The target is the cell cycle response regulator CtrA from Filomicrobium.

Target sequence: MQILLADDDTATLNFLKHALQGDGHDVSVAEDGNVALEQLTAPGATFALLIADVDMPGLDGITLCQRAATFAADMPILLMSAHHAELERVNGLSNARYEFLLKPFALEDMRAAVQRLLS

Starting binder sequence: SVNIMKLFEMAGPHSMTVGYLYYKILELGSPEKARRLEKISEKYQRLLEAASKEERERLAKEYIEELRELLREQ

Co-folded model of the target and the binder:
């Protein structure tokens, strides 16, 4: 499945990309929310899942997901954050199918969430 | 050689921390640090493979401490 992975931390991007590719997914990466938005809106773009870190500078992951919901409402979303308070900001995603993972979480928790969202 | 995804999986609840540190060392480290990372990771893969479930928590924490120390050098 085609997955877009957005996180401003290069080590996290490389780790999660490797893990998702090992599960048989095609992974595109974005180092910030603006790059991710450009990839989501590119002609012919067909992502099955957006995985986004909330804590990105500039366009944060929740704002990215809010924008994605306006043009890709059927694409599920997985959000990751270290801050529980960010959950309150996602309550406005009424049309989006999403899950939220609070750091710290196990790699298995991320994989299970991906499987649920792609099912 | 190291089956790195199996190593991360055996770290259980610590898998995200181990994976992050491993890739941070590769990102910021020298070729010498990369060789040492491989040696440390081979050691802990063997230890974790042989360990009981009870010992894996301790071993994962030891591995994390060695990775943090390697990252801090230089």

All structures and effects on binding described here are computed predictions, not experimental measurements.

The first variant, Met5→Arg/Met16→Ile, is predicted to weaken binding greatly. In the starting binder, Met5 on helix 1 lies against target His18 and Ala19, while Met16 on helix 2 fits among target Phe15, Leu16, Phe105 and Ala106. The variant cannot be placed reliably on the target. A charge on a largely nonpolar patch could be responsible, as could a shorter, β-branched side chain at position 16, but the effects cannot be separated. The starting design remains the template for further substitutions.

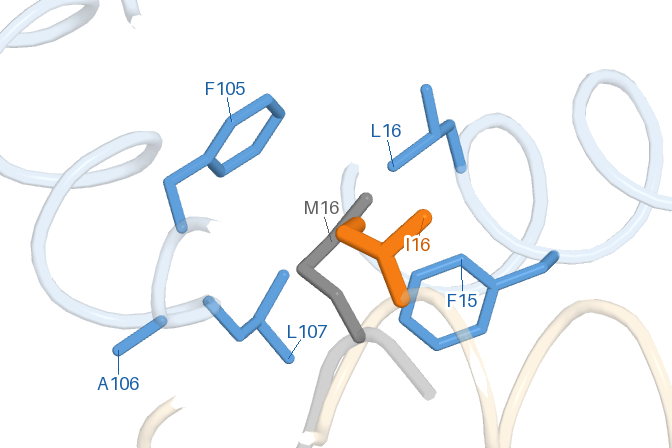
Met16→Ile, with the old side chain in gray, the new one in orange, and target Phe15, Leu16, Phe105, Ala106 and Leu107 in blue. Here and below, any dashes link polar atoms that lie close in one sampled model; the text goes by what most predictions agree on, which may be fewer bonds.

With Tyr23→Leu, predicted affinity is much lower. The template's tyrosine extends from helix 2 across target Ala11, Asn14, Phe15 and His18, whereas the leucine variant has no dependable bound structure. Leucine is hydrophobic but lacks the broad ring and hydroxyl, so it probably cannot cover this partly polar surface. Tyr23 stays.

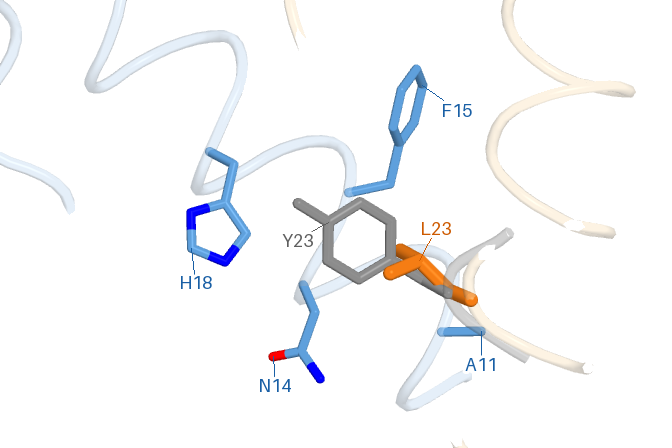
Tyr23→Leu beside target Ala11, Asn14, Phe15 and His18.

Val2→Ala is predicted to strengthen binding. Position 2 lies in a loop at the binder's N-terminus, where neither residue keeps contact with the target. Nearby, binder Met5 gains packing against target Phe15, so the effect may be indirect. This variant becomes the template.

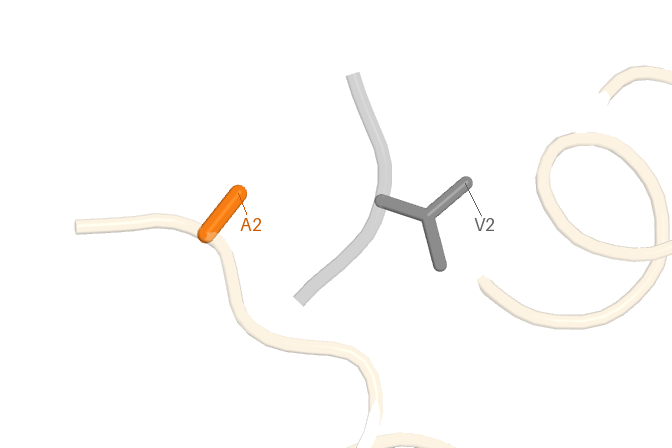
Val2→Ala, with the old binder superimposed on the new pose and no target residue near enough to draw.

Ser15→Ala lowers predicted affinity. The serine, on helix 2, forms a hydrogen bond to the backbone of target Leu107. Alanine has no hydroxyl and only grazes target Phe15, Phe105 and Leu107. Packing also shifts around binder Met5 and Met16, but the missing hydrogen bond is the simplest explanation, and serine is retained.

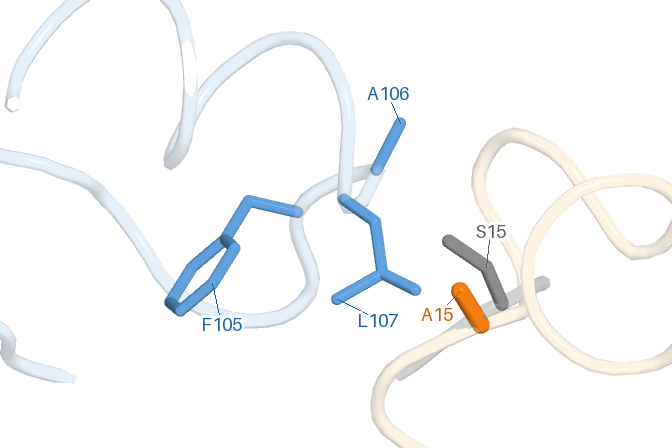
Ser15→Ala near target Phe105, Ala106 and Leu107.

For Gly29→Lys, predicted affinity is higher. This loop position has no lasting contact with the target before or after. Elsewhere, binder Glu27 gains a hydrogen bond to target Thr10, binder Met16 trades target Leu16 for Lys103 and Pro104, and binder Met5 loses target Phe15. Replacing a flexible glycine may steady the loop, although the contacts do not establish a cause. Lys29 joins Ala2 in the template.

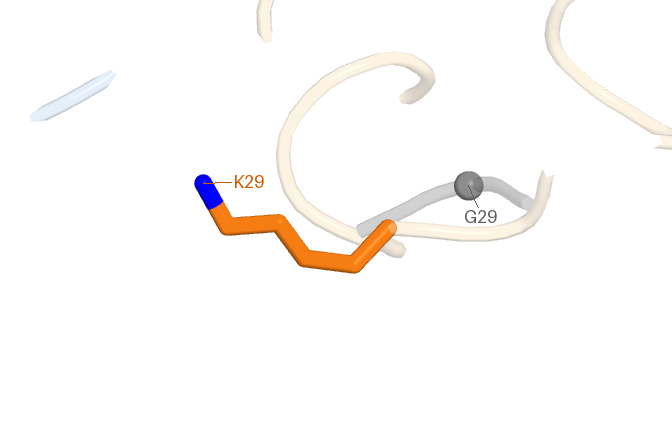
Gly29→Lys, with no target residue close enough to be shown.

Made on this new template, Ser15→Ala is again predicted to weaken binding. The hydrogen bond to the backbone of target Leu107 disappears, leaving only faint contact with target Phe15 and Leu107. This time no other contacts change, which supports the inference that the hydroxyl itself matters. The template keeps Ser15.

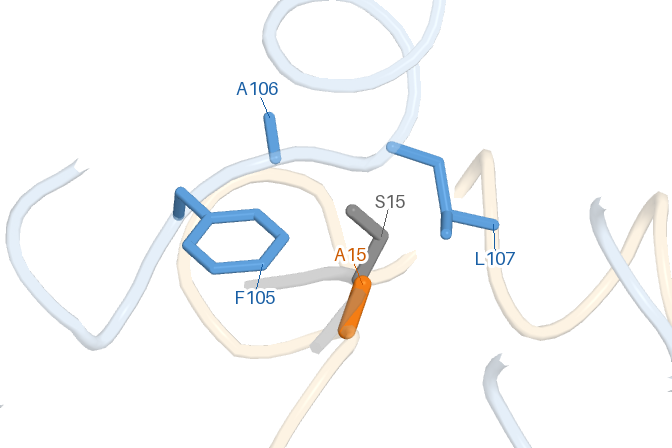
Ser15→Ala in the Lys29 background, with target Phe105, Ala106 and Leu107.

Lys24→Arg leaves predicted affinity about the same. Both side chains rest against target Ala11 from helix 2. The salt bridge that Lys24 makes with target Asp9 in the starting design is already absent from the template, and arginine does not restore it. These long, positively charged residues appear interchangeable here, and lysine stays.

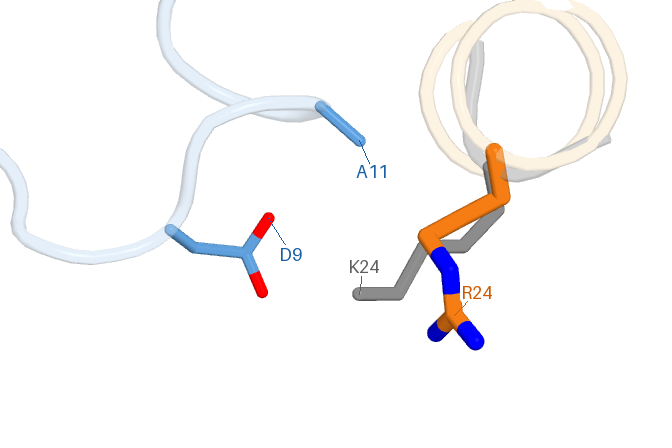
Lys24→Arg next to target Asp9 and Ala11.

The double substitution Met5→Leu/Glu27→Leu is predicted to strengthen binding. On helix 1, Leu5 keeps methionine's contacts with target His18 and Ala19. On helix 2, Leu27 still lies against target Thr10 and Ala11 but gives up glutamate's hydrogen bonds to Thr10 and the Ala11 backbone. Hydrogen bonds do not always repay the cost of stripping water from a charged group, so nonpolar packing may serve better here. This variant alone cannot apportion the gain, and both leucines enter the template.

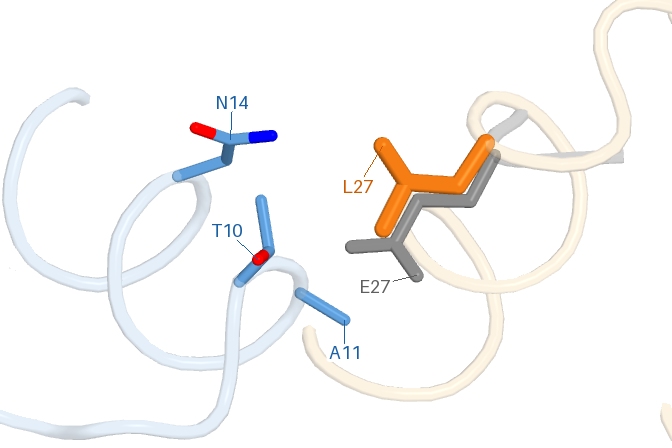
Glu27→Leu with target Thr10, Ala11 and Asn14.

Predicted affinity falls with Tyr20→Ser. The tyrosine on helix 2 covers target Ala11, while the much smaller serine only brushes target Asp9, Ala11, Thr12 and Phe15. Binder Met16 also moves from target Lys103 and Pro104 to Leu16. Both residues at position 20 carry a hydroxyl, so the loss probably reflects the ring's bulk and reach. Tyr20 is kept.

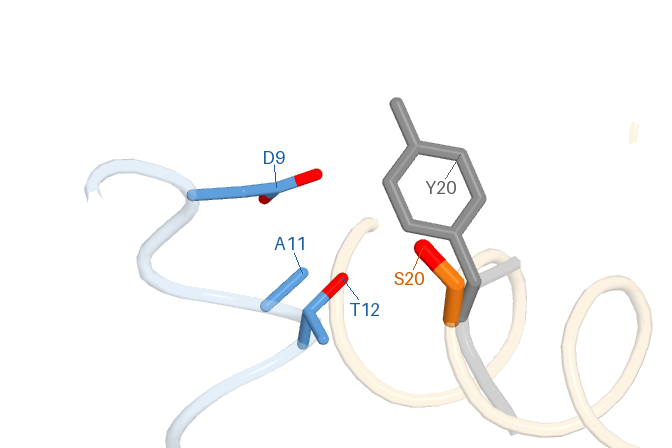
Tyr20→Ser facing target Asp9, Ala11 and Thr12.

The reversion Leu5→Met is predicted to weaken binding. Either residue contacts target His18 and Ala19, so the contacts do not explain the difference. Leucine has fewer rotatable bonds and may lose less freedom on binding. Because binder Leu27 is unchanged, the comparison shows that Leu5 has a predicted benefit of its own, and it remains in the template.

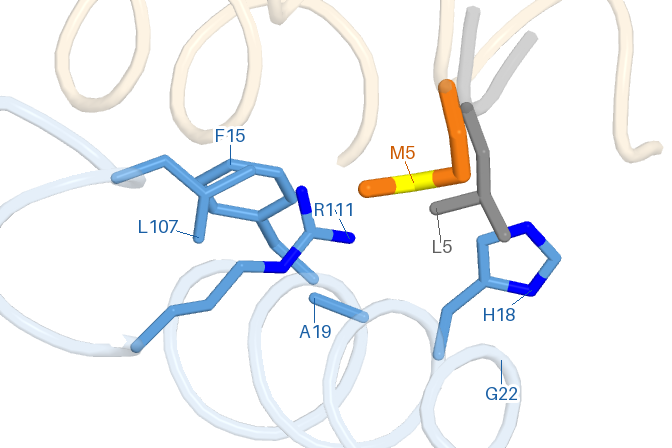
Leu5→Met amid target Phe15, His18, Ala19, Gly22, Leu107 and Arg111.

Leu27→Met also gives a lower predicted affinity. Methionine meets target Thr10 and Ala11 just as leucine does, while binder Met16 exchanges target Lys103 and Pro104 for Leu16. Nonpolar character alone seems insufficient at position 27, where the compact, branched leucine may fit more closely. The template is unchanged.

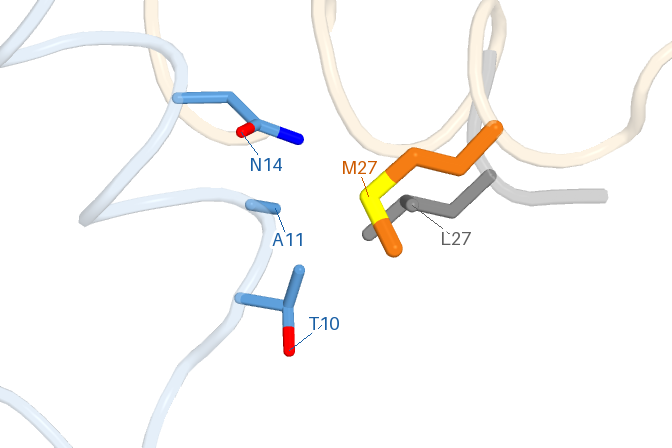
Leu27→Met alongside target Thr10, Ala11 and Asn14.

Gly19→Ala is predicted to weaken binding severely. The glycine sits in helix 2, just within reach of target Phe15, and with alanine in its place no reliable binding arrangement emerges. Alanine usually stabilizes a helix relative to glycine, so the likely problem is steric: even a methyl group may take up space that the target's ring needs. Gly19 stays.

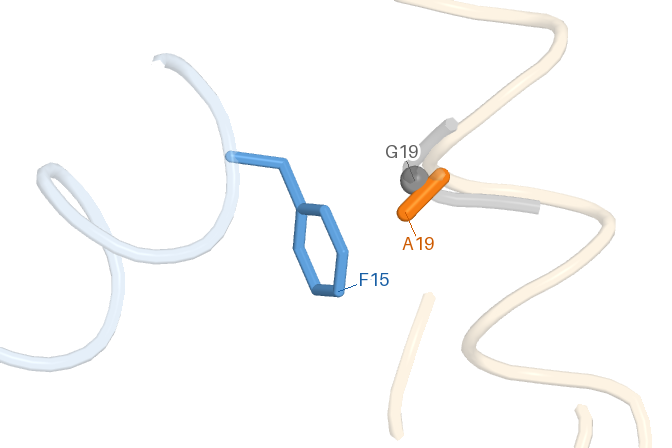
Gly19→Ala opposite target Phe15.

With Met16→Trp, predicted affinity is essentially unchanged. Tryptophan preserves methionine's contacts with target Phe15, Lys103, Pro104 and Phe105 and extends to Thr12 and Leu16, while binder Tyr20 gains a hydrogen bond to target Asp9. The site evidently has room for a large ring, but the cost of accommodating it may offset the added contacts. Methionine is retained.

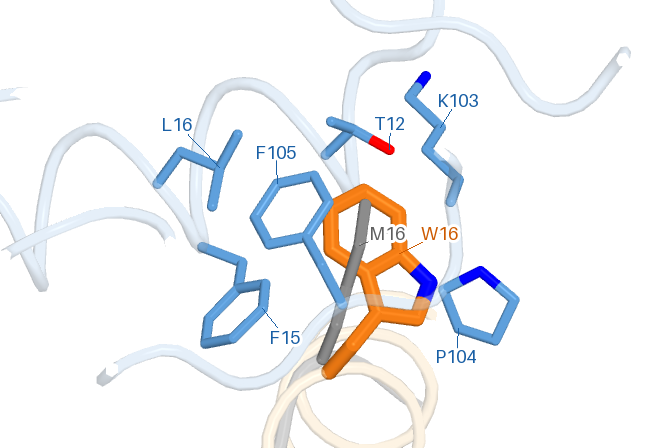
Met16→Trp among target Thr12, Phe15, Leu16, Lys103, Pro104 and Phe105.

Phe8→Leu lowers predicted affinity sharply. The phenylalanine on helix 1 lies against target Phe15, and leucine keeps that contact while also reaching target Leu107. However, binder Glu9 loses its packing against target Arg111, and binder Met16 shifts from target Lys103 and Pro104 to Leu16. Contact between aromatic rings may provide a fit that an aliphatic side chain cannot reproduce. The template keeps Phe8.

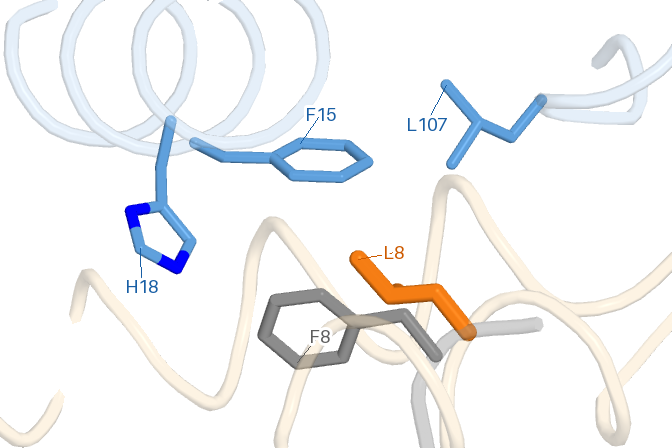
Phe8→Leu near target Phe15, His18 and Leu107.

The Gly12→Tyr variant has a lower predicted affinity. Glycine, in the loop between helices 1 and 2, scarcely reaches target Ala106, whereas tyrosine packs against both Ala106 and Glu108. Binder Ser15 gains a hydrogen bond to target Glu108, and binder Met16 picks up target Leu16 and Ala106. In exchange, Met16 leaves target Lys103 and Pro104, and binder Glu9 no longer packs against target Arg111. The bulky ring may strain the loop or alter how the helices sit, and it is not carried forward.

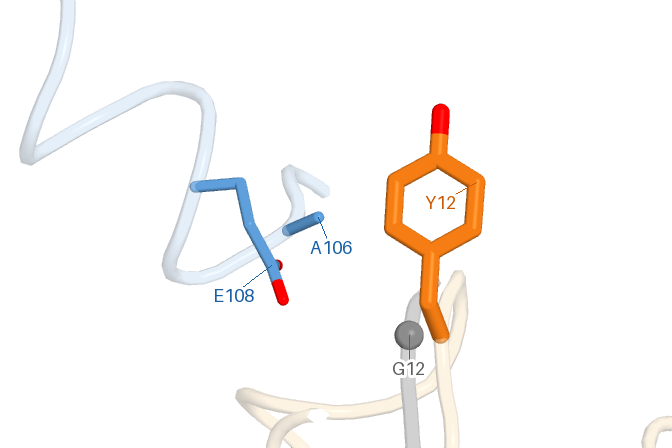
Gly12→Tyr beside target Ala106 and Glu108.

Leu5→Glu/Glu9→His is predicted to weaken binding greatly. On the template's helix 1, Leu5 covers target His18 and Ala19, and Glu9 forms a salt bridge with target Arg111. In the variant, Glu5 takes over that salt bridge and hydrogen-bonds to target His18, while His9 only skims target Glu108. Binder Met16 again trades target Lys103 and Pro104 for Leu16. The new polar contacts apparently fail to replace the lost packing, although neither substitution can be blamed alone. Neither is adopted.

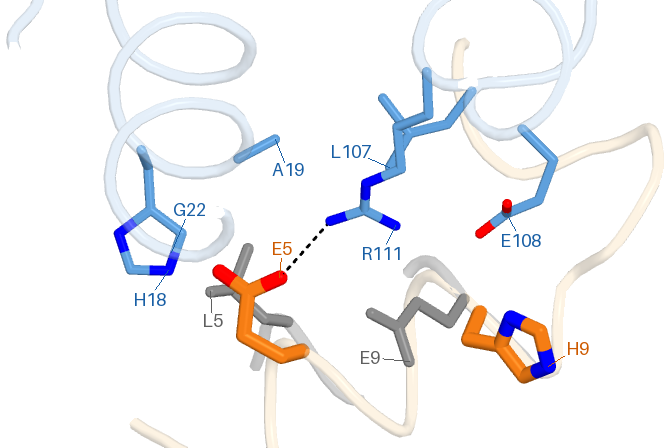
Leu5→Glu/Glu9→His with target His18, Ala19, Gly22, Leu107, Glu108 and Arg111.

The best design overall carries Val2→Ala/Met5→Leu/Glu27→Leu/Gly29→Lys. Its predicted affinity is much higher than that of the starting binder, and its interface is modelled with confidence.

Final binder sequence: SANILKLFEMAGPHSMTVGYLYYKILLLKSPEKARRLEKISEKYQRLLEAASKEERERLAKEYIEELRELLREQ

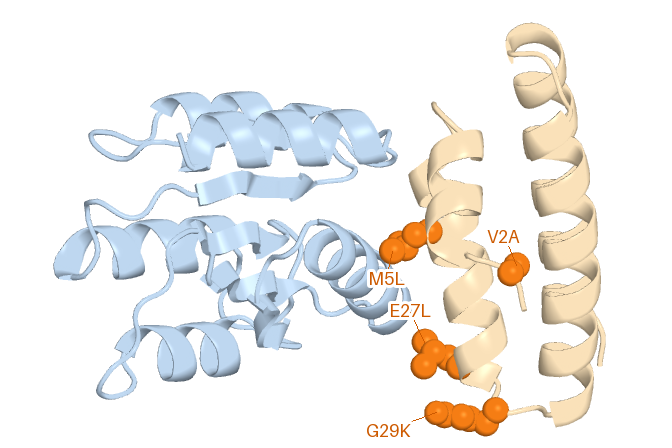
The whole final complex, with the target in pale blue, the binder in pale orange and the side chains that differ from the start as orange spheres.

Against this target, the predictions favor a closely fitted, mostly nonpolar surface built around target Phe15. Aromatic residues suit binder positions 8 and 23, both of which touch that ring, and Tyr23 also hydrogen-bonds to target His18 in the final model. Glycine at binder position 19 appears to leave the ring room. Position 16 takes a large hydrophobic side chain, methionine or tryptophan, against the target loop from Lys103 to Phe105. Around this center, leucine is preferred to methionine at position 5, facing target His18 and Ala19, and at position 27, facing target Thr10 and Ala11. Binder Tyr20 and either lysine or arginine at position 24 complete the packing around target Ala11.

Among polar contacts, the predictions favor keeping the hydrogen bond from binder Ser15 to the backbone of target Leu107. The best design also retains the salt bridge from binder Glu9 to target Arg111, though no variant tests it alone. Binder Ala2 and Lys29 help without steadily touching the target. The changes to avoid are adding bulk at binder Gly12 or Gly19, removing the rings at positions 8, 20 or 23, and losing the Ser15 hydroxyl. A charge at position 5 is also suspect, although it appears only alongside other substitutions.